Redesigning a nanobody against a Bacteroidota cytochrome c

The target is a cytochrome c from Bacteroidota: MTRNTCIFLLTSLFMMAGVAESCKETPYTQGKILYENFCENCHMRDGSGLEGLIPPLAGADFLKHNPEKIPCIIRKGLNEPIVVNGQTYDQEMSAVPNLSDFEITNVINYINSAWGNDYGYVKLEDVRRALEACPLYE

The starting binder is a nanobody, numbered sequentially along its chain: QVQLVESGGGLVQAGGSLRLSCVVSGSVSSYIFMGWYRQAPGKQRELVAAIAQSGKTAYVDSVKGRFTISKDNAKKTVYLQMNSLKPEDTADYFCNLLLSPPKGDQVWGQGTQVTVSS

A model of the two together, with the target as the first chain:
Amino acid sequence: MTRNTCIFLLTSLFMMAGVAESCKETPYTQGKILYENFCENCHMRDGSGLEGLIPPLAGADFLKHNPEKIPCIIRKGLNEPIVVNGQTYDQEMSAVPNLSDFEITNVINYINSAWGNDYGYVKLEDVRRALEACPLYE
Amino acid sequence: QVQLVESGGGLVQAGGSLRLSCVVSGSVSSYIFMGWYRQAPGKQRELVAAIAQSGKTAYVDSVKGRFTISKDNAKKTVYLQMNSLKPEDTADYFCNLLLSPPKGDQVWGQGTQVTVSS
């Protein structure tokens, strides 16, 4: 009984290790698809934007330091100047239409981890809270 | 429908200049920018220069100081002045119009070939 029990435990541990490696993929795939469909034409595939006209998302201090503002910018647009990496951007950004709270969360998490970014993970609950508090302006 | 027609491409010696033109036909009410893209053989299409409806311009680093984008609203024409051309600038050049939301759709021209010989 004891020798067979040890063999089964070793076999189970090996199989659990293999399963753990195979289970990682889904949230960034959805966020990437949303980025490609709704953001890429302006912000570029590599998130570089166009210096002086369209702000970068890759390596962007504004996104890193203002995570609470990003859901509202996506939902409502942006019609006031901002500074990104020391450069003023005053081109208006129109609202991105027809994205659910969940879809906004997914695209933010893609952006926050793409192109060498490390802006952190954003929870759906935090996105919903930010959207409830969006500023009243056009 | 909106159409874009490029002209001005050709063969030029390194160090030379070319001026590309893009004529817009049809009605355009609102857009983010007009731009010039290029595509070398076997490479992805890349943005080169853009001009917003306001007249504000932007350039990629590899062409800054050598290329100038401009527009003439009365002629509905966008220009790309290319100076100090290099063999690396050899590509098909495409005019692009990035329309304002809801989708940010792009309109493309047919392209004009620029070949820079060494």

The target site combines a helical stretch from Glu36 to Cys42, a loop exposing Leu50, Glu51 and Leu53, and another loop running from Asp90 to Pro97. Initially, the nanobody's Phe33, Leu47 and Ala58 cover the two leucines, while its CDR3 loop lies against target Asn41. All structures and binding effects described here come from computation, not measurement. Each round mutates the reference, meaning the best design so far.

Round 1 makes Phe33→Ala in CDR1, and the modelled interface deteriorates sharply. The phenyl ring rests on target Leu53, and with only a methyl group in its place, no reliable binding arrangement emerges. Hydrophobic bulk here probably helps anchor the nanobody. The starting design remains the reference.

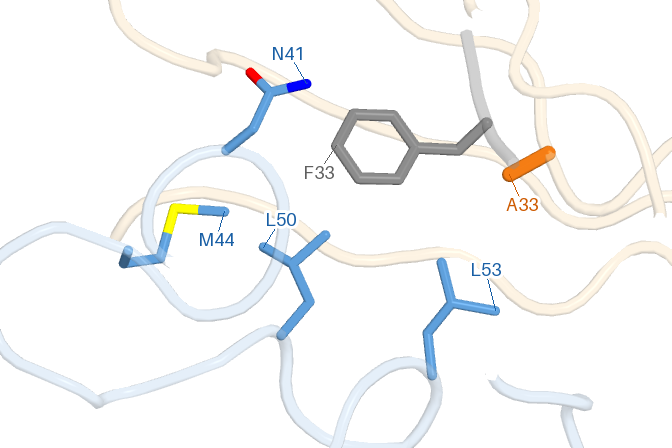
Phe33→Ala, with the old side chain gray, the new one orange, and target Asn41, Met44, Leu50 and Leu53 blue. Throughout, dashed lines are the polar contacts of just the one model drawn; the discussion ignores those that don't recur across predictions.

Round 2 combines Ala50→Ser, Ala58→Tyr and Gly104→His, producing a large deterioration. In the reference, Ala58 sits against target Leu50 and Leu53, Ala50 grazes them, and the Gly104 backbone hydrogen-bonds to target Asn41. The variant cannot be placed with confidence, so the cause is unresolved, and it is dropped.

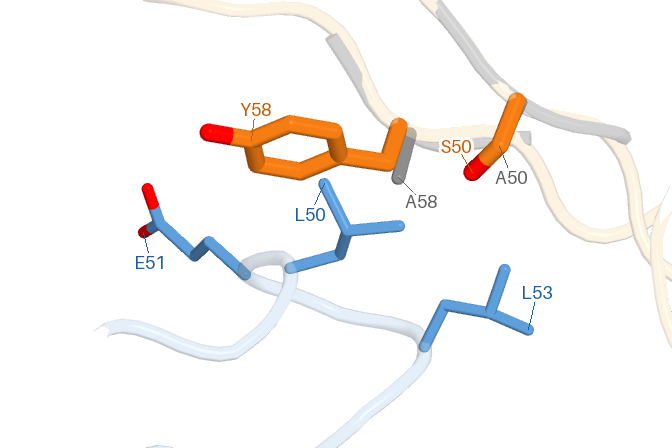
Ala58→Tyr and Ala50→Ser, overlaid on the earlier design's pose, with target Leu50, Glu51 and Leu53.

With Phe33→Arg, Ala52→Leu and Lys56→Arg in round 3, the modelled interface deteriorates severely. No convincing complex forms, and nothing is kept. Replacing the ring on target Leu53 with a charged group is a plausible cause, given round 1, but the two CDR2 mutations may contribute.

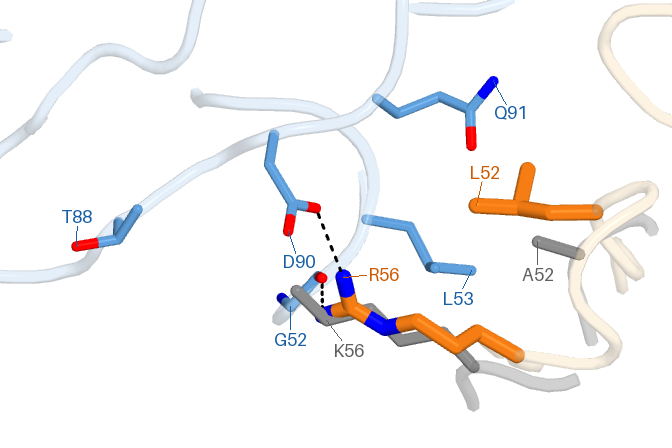
Lys56→Arg and Ala52→Leu near target Gly52, Leu53, Asp90 and Gln91.

Round 4 tries Lys56→Phe, and the modelled interface deteriorates. The lysine forms a salt bridge with target Asp90, hydrogen-bonds to the target Gly52 backbone and touches target Leu53. A phenyl ring can supply neither polar interaction, which may explain why the variant's placement is uncertain. Lysine stays.

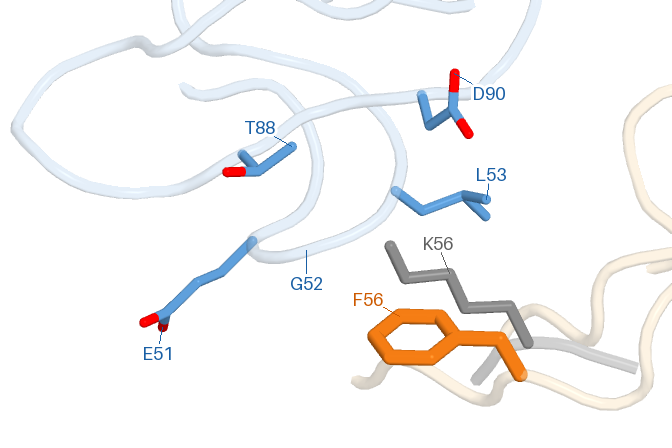
Lys56→Phe beside target Gly52, Leu53 and Asp90.

In round 5, Leu98→Asn in CDR3 improves the modelled interface greatly. Leucine merely leans on target Asn41 and Cys42, whereas asparagine hydrogen-bonds to the Asn41 backbone. Binder Pro101 also gains a backbone hydrogen bond to target Asn41 and contact with target Val96, while Phe33 reaches target Cys42. An amide of roughly leucine's size seems to suit this polar part of the helix. This variant becomes the reference.

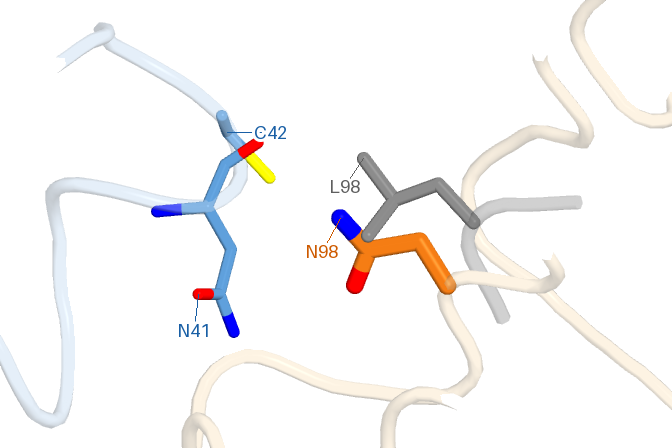
Leu98→Asn next to target Asn41 and Cys42.

Round 6 brings Ala58→Tyr, Pro101→Ser and Pro102→Ile, and the modelled interface improves. Tyr58 lies against target Leu50 and Glu51. Ser101 trades proline's contacts with target Asn41, Ser94, Val96 and Pro97 for a hydrogen bond to the target Phe38 backbone. Ile102 keeps target Pro97 but leaves Phe38, and the binder's Ser100 backbone now bonds to target Asn41. Binder Phe33, Leu47 and Lys56 give up some packing.

Removing prolines frees backbone amides and may let CDR3 settle along the helix, although no mutation can be credited alone. Tyr58, also present in round 2, is evidently acceptable in this company. All three are carried forward.

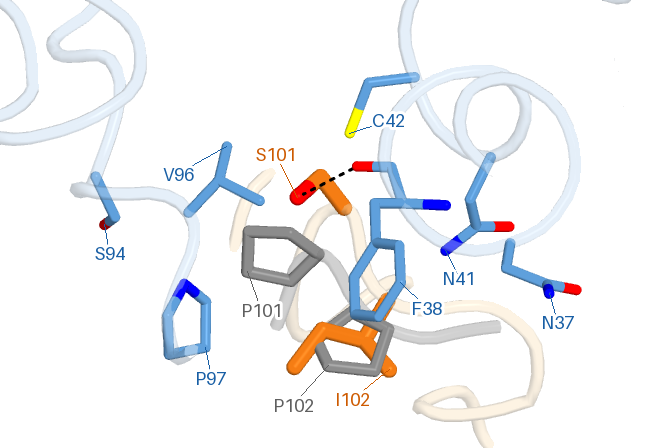
Pro101→Ser and Pro102→Ile among target Phe38, Asn41, Ser94, Val96 and Pro97.

Ser54→Asn, in round 7, leaves the modelled interface essentially unchanged. This CDR2 serine has no consistent partner, and asparagine only brushes target Asp90, suggesting a peripheral position. The reference stands.

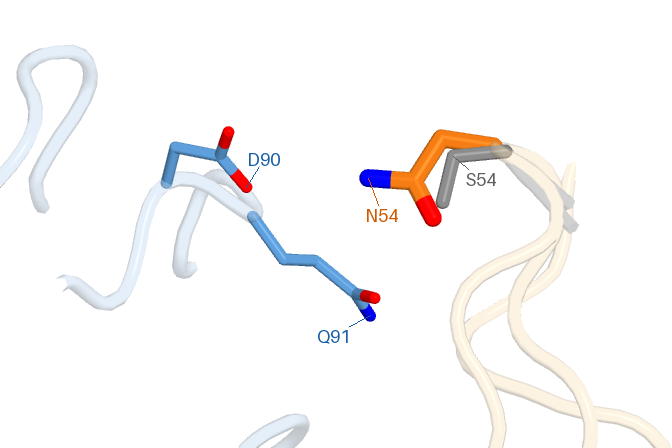
Ser54→Asn near target Asp90 and Gln91.

Round 8 tests Ile102→Asp, and the modelled interface holds level. Packing moves from target Pro97 to Phe38. Binder Asn98 loses its bond to the target Asn41 backbone, while Phe33 and Gln106 gain contact with target Cys42 and Asn41, respectively. These changes may offset each other. Isoleucine is retained, though a hydrophobic side chain appears optional here.

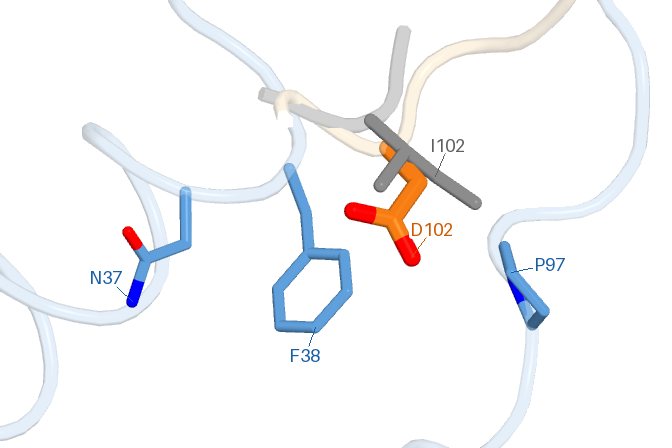
Ile102→Asp with target Asn37, Phe38 and Pro97.

In round 9, Gln106→Asn improves the modelled interface. Glutamine scarcely meets target Asn41, but asparagine, one methylene shorter, hydrogen-bonds to it. The Ile102 backbone also bonds to that residue, and Ser101 settles against target Cys42. Since the amide group is the same, the gain probably comes from its placement. The mutation joins the reference.

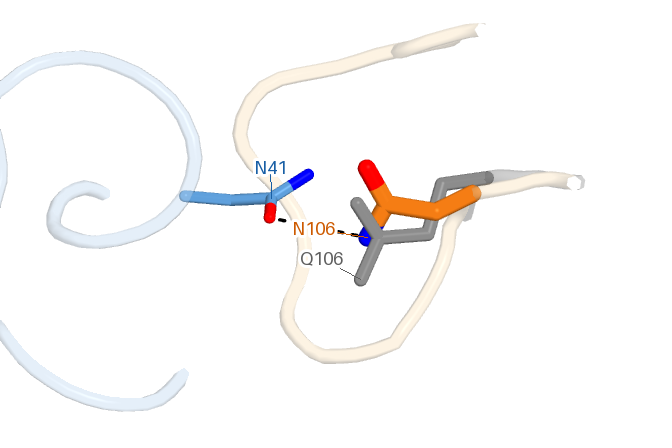
Gln106→Asn beside target Asn41.

Round 10 introduces Ser100→Tyr, and the modelled interface deteriorates steeply. Position 100 keeps its backbone bond to target Asn41, but Ile102 loses its own, though it picks up target Phe38. Ser101 leaves target Cys42, and a backbone bond from binder Ile32 to target Gln91 disappears. The bulky ring may disturb the neighbouring loops, and it is not kept.

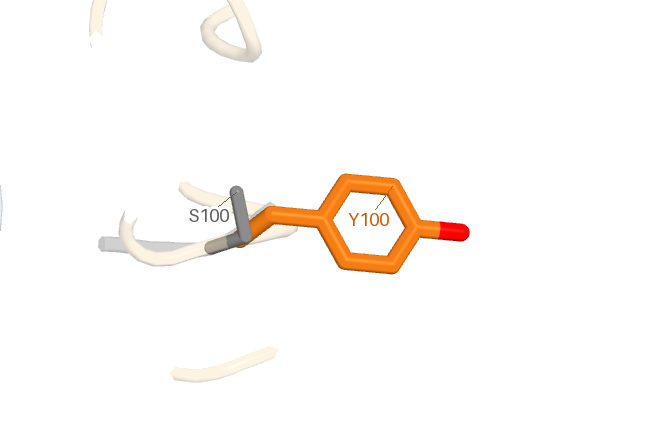
Ser100→Tyr, with no target residue close enough to be drawn.

Ile32→Glu, Asn98→Arg and Asn106→Gln together cause a large deterioration in round 11. Glu32 adds a hydrogen bond to target Ser94, and Arg98 preserves the bonding to target Asn41, but Gln106 loses its bond there. Reversing round 9 probably costs something, yet the contacts do not explain so large a fall. The reference is unchanged.

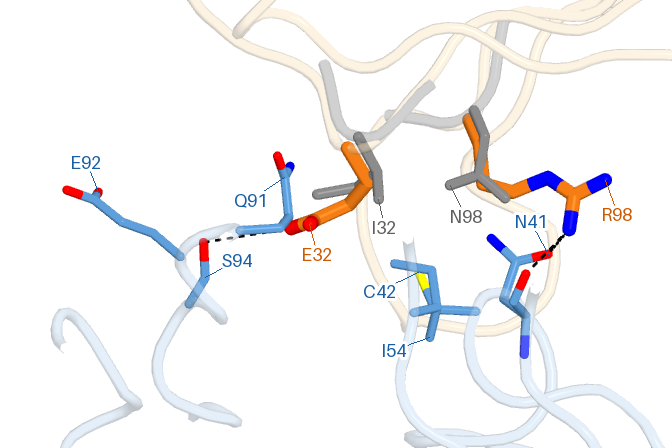
Ile32→Glu and Asn98→Arg with target Asn41, Cys42, Gln91 and Ser94.

Round 12 makes Ser100→Gly, with no appreciable effect on the modelled interface. Glycine retains the backbone bond to target Asn41, although the one from Ile102 is lost. Together with round 10, this suggests that small size matters more here than a hydroxyl. Serine stays.

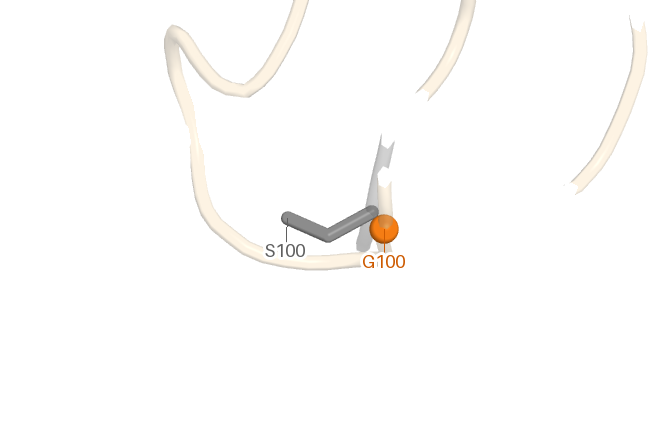
Ser100→Gly, with no target residue within drawing range.

With Tyr58→Trp, Ser101→Arg and Ile102→His in round 13, the modelled interface deteriorates. Trp58 covers target Leu50, Glu51 and Leu53, as tyrosine now does. Arg101 exchanges the bond to the target Phe38 backbone for bonds to target Ser94 and Ala95, while His102 abandons target Asn41 and Pro97 for Phe38. New bonds to the loop may be a poor substitute for those to the helix. The variant is set aside.

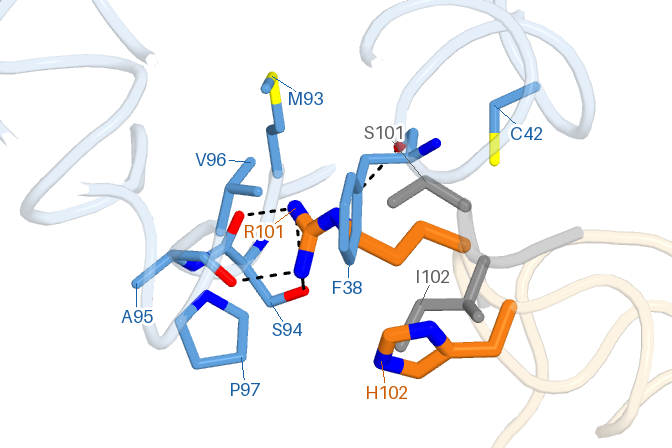
Ser101→Arg and Ile102→His near target Phe38, Ser94, Ala95 and Pro97.

Round 14 applies Tyr58→Gly, Ser101→Pro and Ile102→Ala, and the modelled interface deteriorates heavily. Gly58 only skims the target's leucine loop, Pro101 lacks serine's bond to target Phe38, and Ala102 loses the bond to target Asn41. The nanobody shifts, gaining framework hydrogen bonds while Ile32 parts from target Cys42 and Gln91. Lost packing and a stiffer CDR3 could both contribute. None of these mutations is kept.

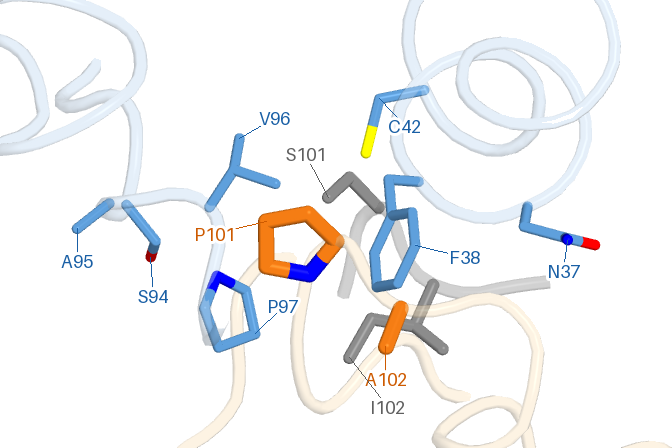
Ser101→Pro and Ile102→Ala among target Phe38, Cys42, Ser94, Val96 and Pro97.

In round 15, Asn98→Asp makes the modelled interface deteriorate. Aspartate still hydrogen-bonds to target Asn41, but no longer to its backbone, probably because a carboxylate cannot donate to a carbonyl. Round 8 tolerates losing that bond, so the added charge may matter too. Asparagine remains.

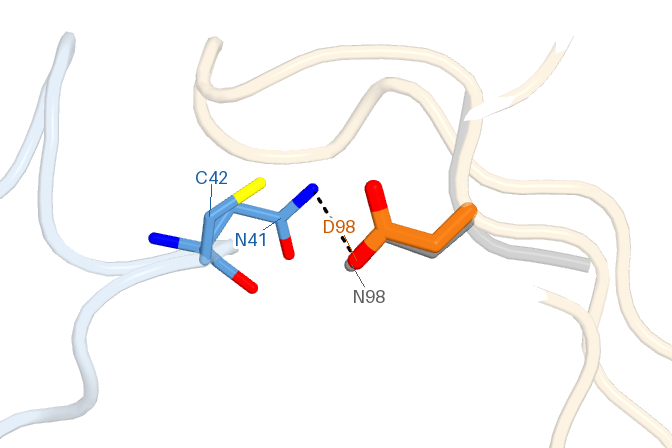
Asn98→Asp next to target Asn41 and Cys42.

The best design overall is the round 9 reference, carrying Ala58→Tyr, Leu98→Asn, Pro101→Ser, Pro102→Ile and Gln106→Asn. Its interface is confidently predicted and greatly improved over the start.

Its sequence is: QVQLVESGGGLVQAGGSLRLSCVVSGSVSSYIFMGWYRQAPGKQRELVAAIAQSGKTYYVDSVKGRFTISKDNAKKTVYLQMNSLKPEDTADYFCNLNLSSIKGDNVWGQGTQVTVSS

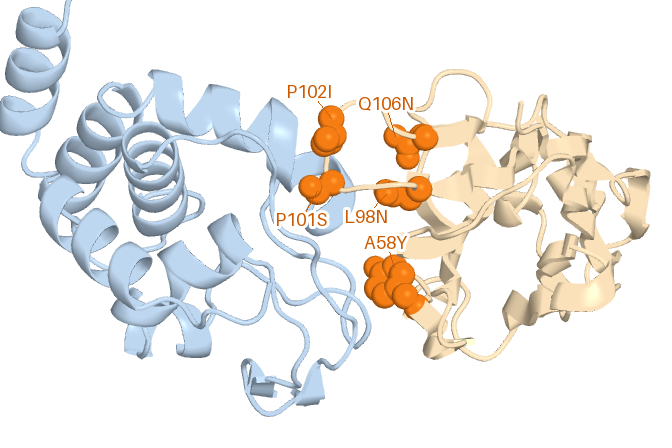
The final complex, with the target pale blue, the binder pale orange and side chains that differ from the start as orange spheres.

The predictions favor a binder that surrounds target Asn41 with hydrogen bonds. Short, neutral amides at binder positions 98 and 106 have the clearest support, each from a single mutation. The backbones of residues 100 and 102 join them, while Ser101 and Lys103 bond to the backbone of target Phe38 and Asn37. Position 100 does best when small, whereas 102 accepts isoleucine or aspartate.

Around target Leu50 and Leu53, the predictions favor hydrophobic cover from binder Phe33, alongside Leu47, Ala52 and Tyr58, with Lys56 pairing with target Asp90 nearby. Support for Tyr58 and Ser101 comes only from combined mutations. The changes to avoid are stripping the ring from 33, replacing the lysine at 56 with an aromatic, placing leucine or aspartate at 98, adding bulk at 100 and lengthening the amide at 106.